# Shaping a minibinder against a CENP-V/GFA domain-containing protein

The target, a CENP-V/GFA domain-containing protein: MTKTYTGSCHCGAVRFEADIDLSKGTFKCNCSICTKSRNWLAMVKPEAFRLLKGEADLADYQFGRKVIHHLFCRHCGIHPFGWADSPDFGGKGYAVNILSLDDVPEKELVDAPVTYTDGRNDNWKEPPTETRYL

The starting binder, 83 residues long: GPEALRRLDQRMKNLVDGQAGQMTEPMLAWIMAQIYDQAADDGENFTEEERERLRKKSKRLRKRHRRLRREAERRRAAEAAAQ

The predicted pose of the binder on its target:
């Protein structure tokens, strides 16, 4: 069932809302940006995402093809979400770090399905051999 | 081999079933094509006949992705013109 969550960085400068059904799937990847950011992601359509506070406090890191906007709070360094707008993805979308969501019952986190991707090796045909540290 | 095909089919099913409400169609088509392309390059686990079939699956998905990508480009252009 889709729920409305409030999310934030650590210092409170950035706040947002997102409508998410965590039972519909989440992602973890072993690539360097995801491990360094501790990304555990839910994909969110633009109509289901609302930035409430802190647009000026978000810094925007892009690399490679510069399609993905890896946003982080310039004050506390938390990566609460990112976005991309590409025809390859069907338009604009957000990736929300679900551990930046406030007050999520632990059971919802424990029960959320996780798709693991081996981005380190660009190997889509199988998950990483080790996922326990992700 | 049959075991490798079974693991691949299970990976594909898990991706589709676990992501049905979260991933866009073009994103899913692209990822599925990557899976089949990478499997088709794996001569250790797949026979040449199996790899040929995997290439055909990937080709259909790449065509599907290009069509969906063009549809998204048209929507993006239409939205920009309306602003």
């Amino acid at each position: 069932m889709t729920k409305t969550y409030t999310g934030s960085c650590h210092c409170g400068a950035v706040r947002f809302e997102a409508d998410i059904d965590l039972s519909k799937g989440t992602f973890k990847c072993n690539c360097s940006i995801c491990t360094k950011s501790r990304n555990w992601l839910a994909m969110v359509k633009p109509e289901a995402f609302r930035l409430l506070k802190g647009e000026a406090d978000l810094a925007d890191y892009q690399f490679g093809r510069k399609v993905i906007h890896h946003l982080f709070c310039r004050h506390c360094g938390i990566h609460p979400f990112g976005w991309a707008d590409s025809p390859d993805f069907g338009g604009k979308g957000y990736a929300v770090n679900i551990l930046s969501l406030d007050d999520v019952p632990e059971k919802e986190l424990v029960d959320a399905p996780v798709t693991y991707t081996d981005g380190r090796n660009d190997n889509w045909k199988e998950p990483p051999t080790e996922t326990r540290y992700l | 081999g049959p075991e490798a095909l079974r693991r691949l089919d299970q990976r594909m099913k898990n991706l589709v079933d676990g992501q049905a409400g979260q991933m866009t169609e073009p994103m899913l088509a692209w990822i599925m094509a990557q899976i089949y392309d990478q499997a088709a390059d794996d001569g250790e686990n797949f026979t040449e006949e199996e790899r040929e079939r995997l290439r055909k699956k990937s080709k259909r998905l790449r065509k599907r992705h290009r069509r969906l990508r063009r549809e998204a480009e048209r929507r993006r252009a239409a939205e920009a013109a309306a602003q």

The binder's three helices meet three patches of the target. Helices 1 and 2 flank the target loop running from D122 to P127. The end of helix 1 and the following loop lie over target T26, F27 and T115. Helix 3 and the start of helix 2 surround target residues P87 to G90.

All structures and outcomes here are computed predictions rather than laboratory measurements. Each trial is compared with the parent sequence, meaning the best design so far. Mutations are always in the binder, and target residues are identified as such.

## Trial 1

Q: What does G18R do near the end of helix 1?

A: The modelled interface deteriorates sharply. G18 only grazes target K24 and G25, and the arginine variant has no reliable placement. This position may need glycine's small size or backbone freedom. The parent sequence stays.

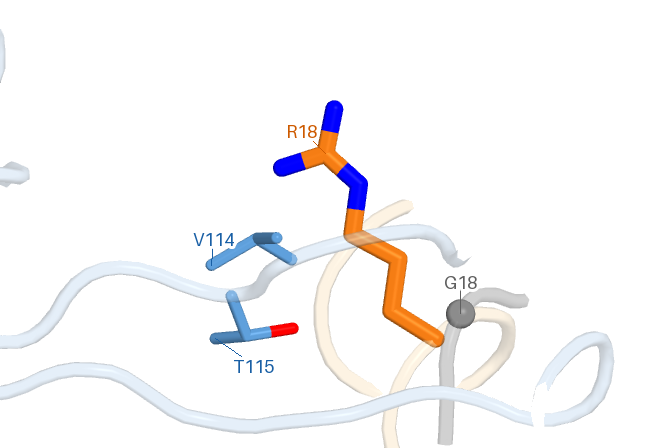
G18R overlaid on the parent pose, with the old residue gray, the new one orange, and target V114 and T115 blue. Throughout, dashed lines are the polar contacts of just the one model drawn; the text goes by what most predictions agree on, which may be fewer bonds.

## Trial 2

Q: How does W30M in helix 2 fare?

A: The modelled interface deteriorates, so W30 is kept. Its ring rests against target W124, while methionine leaves the pose uncertain. A flexible chain probably replaces that broad aromatic surface poorly.

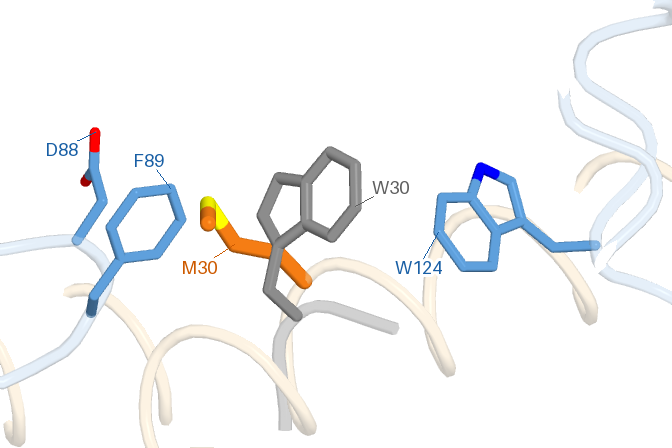
W30M overlaid on the parent pose, with target D88, F89 and W124.

## Trial 3

Q: What follows from combining L8W, Q22D and Q34I?

A: The modelled interface deteriorates greatly, and all three are dropped. In the parent sequence, L8 brushes target K125, Q34 leans on target W124, and loop residue Q22 touches target K24 and hydrogen-bonds to the target D21 backbone. Aspartate lacks glutamine's hydrogen-bond donor, but with three mutations and no dependable pose, the cause is unresolved.

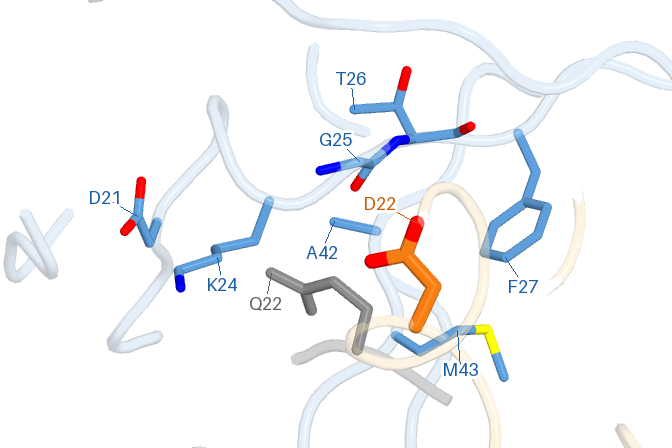
Q22D overlaid on the parent pose, near target D21 and K24.

## Trial 4

Q: What happens with T24D, D37E and Q38H?

A: A large deterioration of the modelled interface rules out the set. T24 hydrogen-bonds to the backbone of target F89, and Q38 to that of target D122, W124 and K125; D37 has no lasting contact. The variant cannot be placed reliably. Disturbed backbone bonds are a plausible cause, though no mutation is isolated.

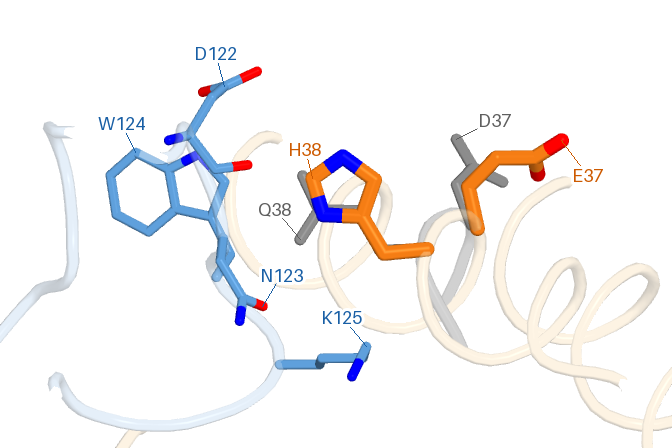
Q38H and D37E overlaid on the parent pose, beside target D122 to K125.

## Trial 5

Q: How do R11W, Q19F and T24N act together?

A: The modelled interface deteriorates severely, and the parent sequence stands. All three original residues bond to the target backbone: R11 at target Y116 and W124, Q19 at target T26, and T24 at target F89. No trustworthy pose shows what their replacements do, and their effects cannot be separated.

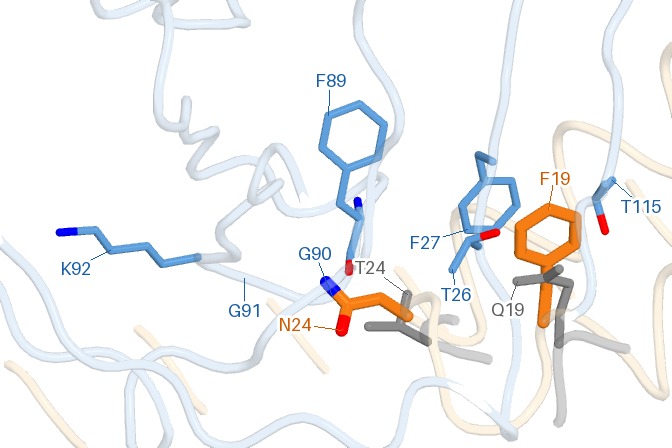
Q19F and T24N overlaid on the parent pose, with target T26, F27, F89 and T115.

## Trial 6

Q: What does E73D change in helix 3?

A: The modelled interface deteriorates steeply, so E73 remains. Glutamate lies against target P87, whereas the aspartate variant has no settled position. The charge is the same, which suggests that side-chain reach or glutamate's greater preference for helices matters.

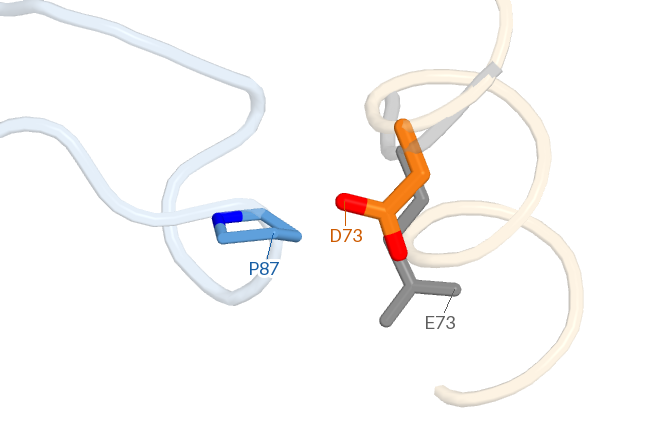
E73D overlaid on the parent pose, beside target P87.

## Trial 7

Q: What comes of L8A, A72L and E73M?

A: With these, the modelled interface deteriorates greatly, and none is retained. A72 sits against target P87 and G90, E73 also meets target P87, and L8 skims target K125. Leucine might crowd the space that alanine fills, but the pose is uncertain and the other mutations may contribute.

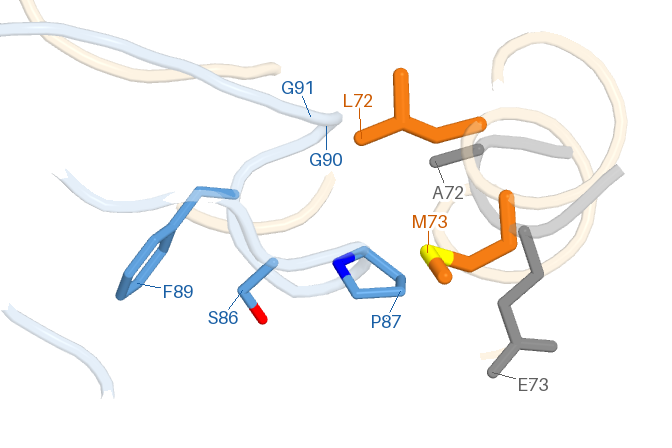
A72L and E73M overlaid on the parent pose, near target P87 and G90.

## Trial 8

Q: How does an acidic side chain, G18E, fare?

A: The modelled interface deteriorates sharply, and glycine stays. Its light touch on target K24 and G25 gives way to an unreliable pose. Since both charges fare badly, size or backbone geometry is the likelier explanation.

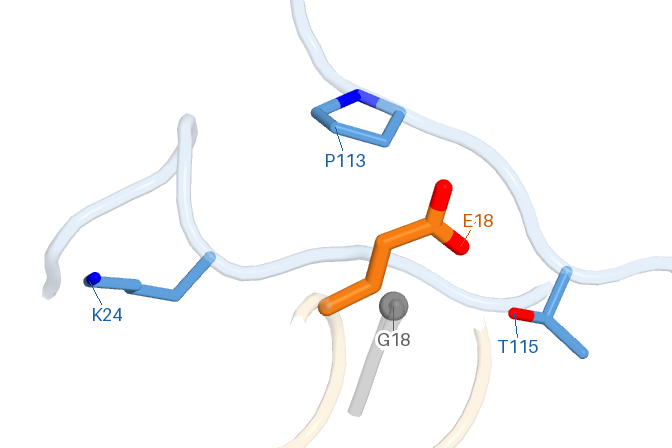
G18E with target K24, P113 and T115.

## Trial 9

Q: What is the effect of A39Y in helix 2?

A: The modelled interface deteriorates heavily, leaving the parent sequence in place. A39 only just reaches target K125, and the tyrosine variant cannot be positioned with confidence. That faint contact does not explain the loss, though the ring may lack room.

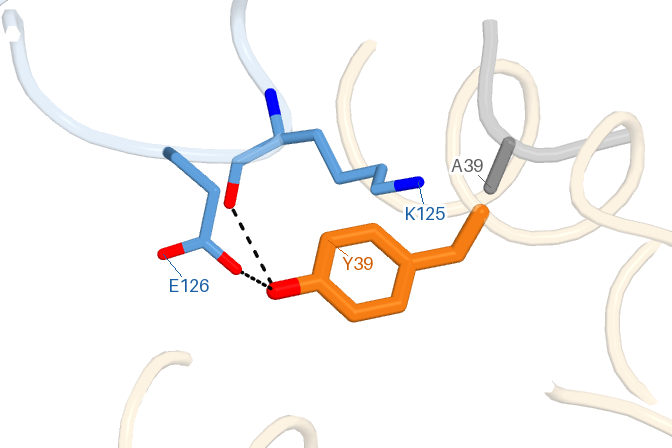
A39Y beside target K125 and E126.

## Trial 10

Q: What does A20W do in the loop after helix 1?

A: It makes the modelled interface deteriorate greatly and is discarded. A20 grazes target K24; with tryptophan, no clear arrangement emerges. The added bulk may distort a loop whose other residues contact the target.

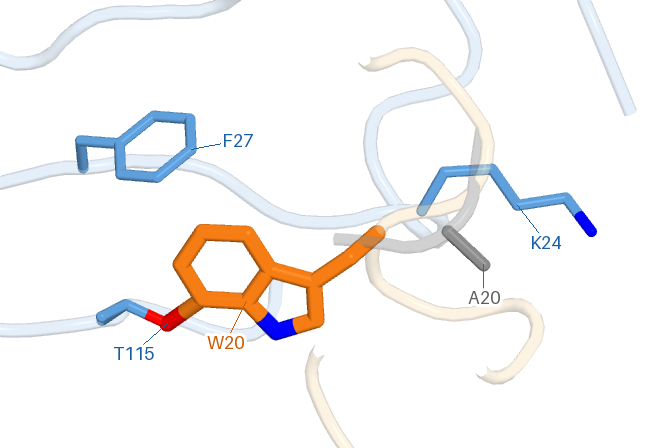
A20W with target K24, F27 and T115.

## Trial 11

Q: What results from G18A, P26L and Q38H?

A: The modelled interface deteriorates severely, so nothing carries forward. G18 lies by target G25, P26 rests on target F89 and G90, and Q38 bonds to the backbone around target W124. All three patches change at once, and the unresolved pose cannot show which matters most.

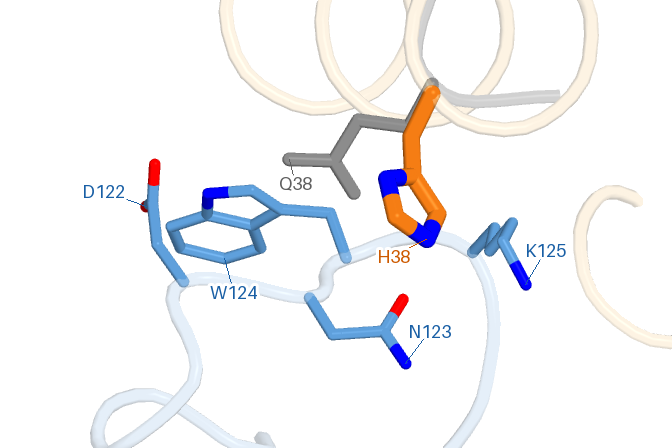
Q38H overlaid on the parent pose, with target D122 to K125.

## Trial 12

Q: How does helix 1 respond to R11P?

A: The modelled interface deteriorates sharply, and R11 is retained. Arginine bonds to the backbone of target Y116 and W124 and stretches along target K125 to P127. The proline variant lacks a credible pose, probably because proline cannot donate those bonds and also disrupts helices.

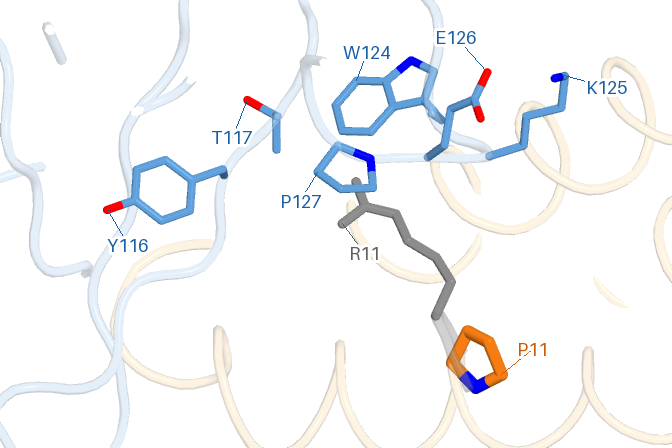
R11P overlaid on the parent pose, near target Y116 and W124 to P127.

## Trial 13

Q: What do Q19Y, Q34F and R69H produce?

A: They produce a large deterioration of the modelled interface and are set aside. Q19 contacts target T26, F27 and T115, Q34 meets target W124, and R69 forms a salt bridge with target D88. Shorter, mostly neutral histidine is unlikely to keep that bridge, but the new contacts are unknown and no single cause is established.

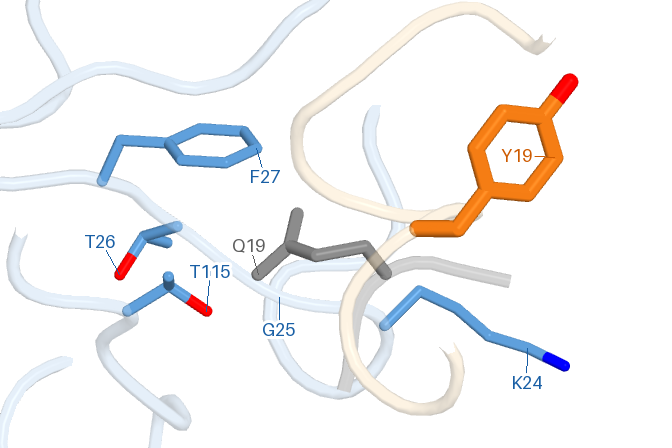
Q19Y overlaid on the parent pose, with target T26, F27 and T115.

## Trial 14

Q: Where do Q19L, R53Q and R76E lead?

A: The modelled interface deteriorates greatly, and the parent sequence holds. Q19 lies on target F27, R53 has no persistent contact, and R76 brushes target D85 to P87. Glutamate could repel target D85, although a triple mutant without a firm pose cannot confirm this.

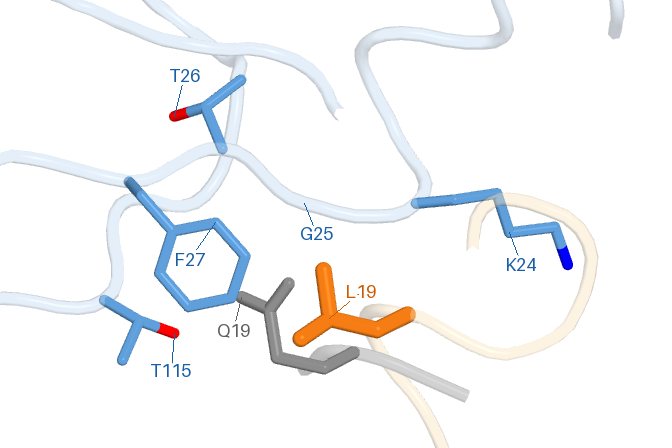
Q19L near target T26, F27 and T115.

## Trial 15

Q: What happens with T24H, P26A and Q34R?

A: The modelled interface improves greatly, and this becomes the parent sequence. H24 trades threonine's bond to the target F89 backbone for one to the target K92 backbone, and nestles among target K45, F89, G90 and G91. R34 keeps the contact with target W124 and adds a salt bridge to target D122. A26 only skims the surface that proline pressed against.

Elsewhere, L15, D42 and R76 gain packing against target F27, K125 and P87, respectively. Q19 loses its hydrogen bonds, and Q22 its contact with target K24. Histidine's broader fit and the new charge pair plausibly outweigh these losses, but no mutation is tested alone.

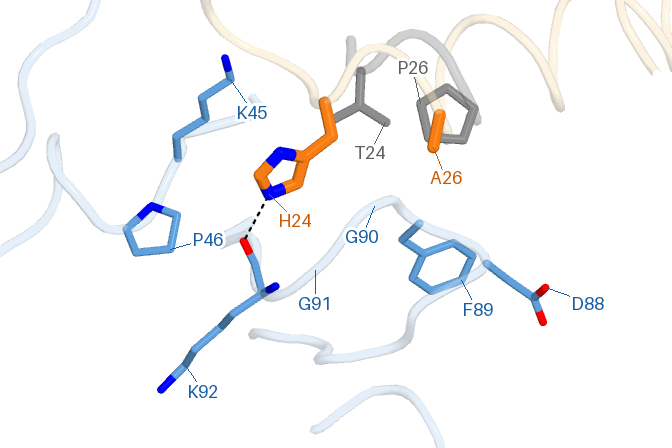
T24H and P26A with target K45 and D88 to K92.

## Trial 16

Q: What does Q38H do by itself in the new parent sequence?

A: The modelled interface deteriorates steeply, so Q38 stays. Histidine still touches target K125 but loses glutamine's bonds to the backbone of target D122, W124 and K125. R11 and I35 also lose their packing against target K125. The flexible amide apparently fits this loop in a way the ring cannot, which may also contribute to trials 4 and 11.

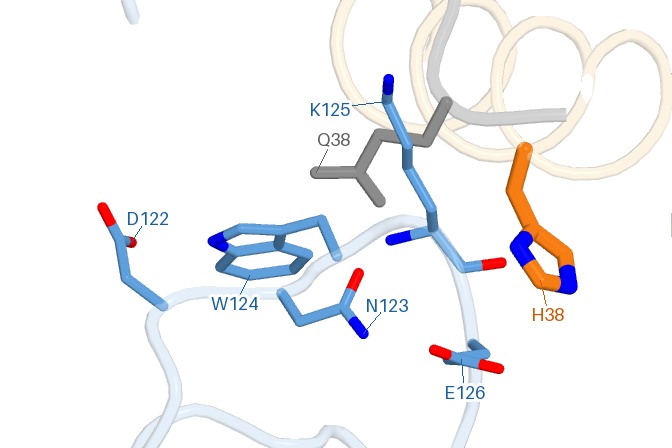
Q38H beside target D122 to E126.

## Trial 17

Q: How does Q19F fare alone?

A: The modelled interface improves, and F19 joins the parent sequence. Q19, by now without its hydrogen bonds, rests only on target F27. Phenylalanine spreads across target G25, T26, F27, M43 and T115, and seems to suit this partly hydrophobic patch. The gain comes although L15 and M23 lose contact with target F27, and Q22 its bond to target D21. The same mutation appears in trial 5, so a poor combination need not condemn each member.

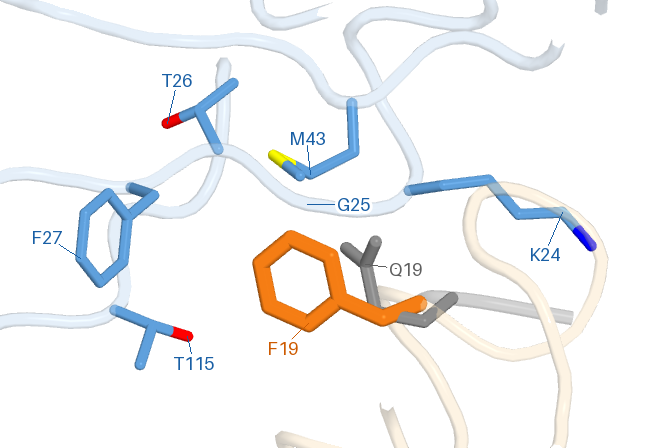
Q19F with target G25, T26, F27, M43 and T115.

## Trial 18

Q: What follows from A26N, I35Y and E73L?

A: The modelled interface deteriorates severely, and none is adopted. A26 lies lightly by target P87 to G90, I35 presses on target W124 and K125, and E73 meets target P87. Larger residues at 26 and 35 may crowd the site, but the uncertain pose leaves the cause open.

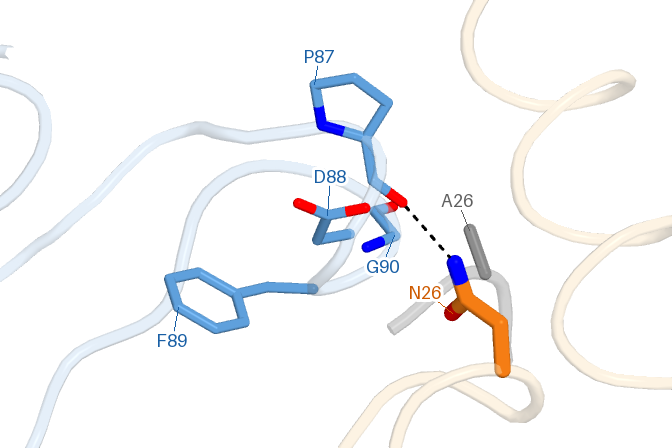
A26N beside target P87 to G90.

## The resulting design

The best design carries T24H, P26A, Q34R and Q19F: GPEALRRLDQRMKNLVDGFAGQMHEAMLAWIMARIYDQAADDGENFTEEERERLRKKSKRLRKRHRRLRREAERRRAAEAAAQ

Its interface is confidently predicted and greatly improved over the start.

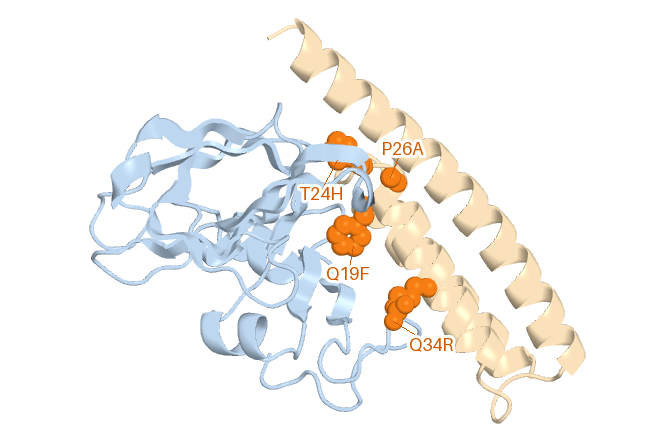
The whole final complex, with the target pale blue, the binder pale orange and the mutated side chains as orange spheres.

## What this target wants

Around target W124, the predictions favor hydrogen bonds to the backbone from R11 and Q38, with hydrophobic packing from W30, I31 and I35. Complementary charges flank these contacts: R34 pairs with target D122, and D42 with target K125.

Over target F27 and M43, they favor phenylalanine at binder position 19, at least alongside H24, A26 and R34, which are supported only as a set. Around target F89, the preferred design packs H24 and M27, sets small A72 and long E73 against target P87, and offers R69 and R76 to target D88 and D85.

The predictions disfavor large side chains at binder G18, A20 and A39, where sparse contact does not imply spare room. They also argue against proline at 11, methionine at 30, histidine at 38 and the shorter aspartate at 73.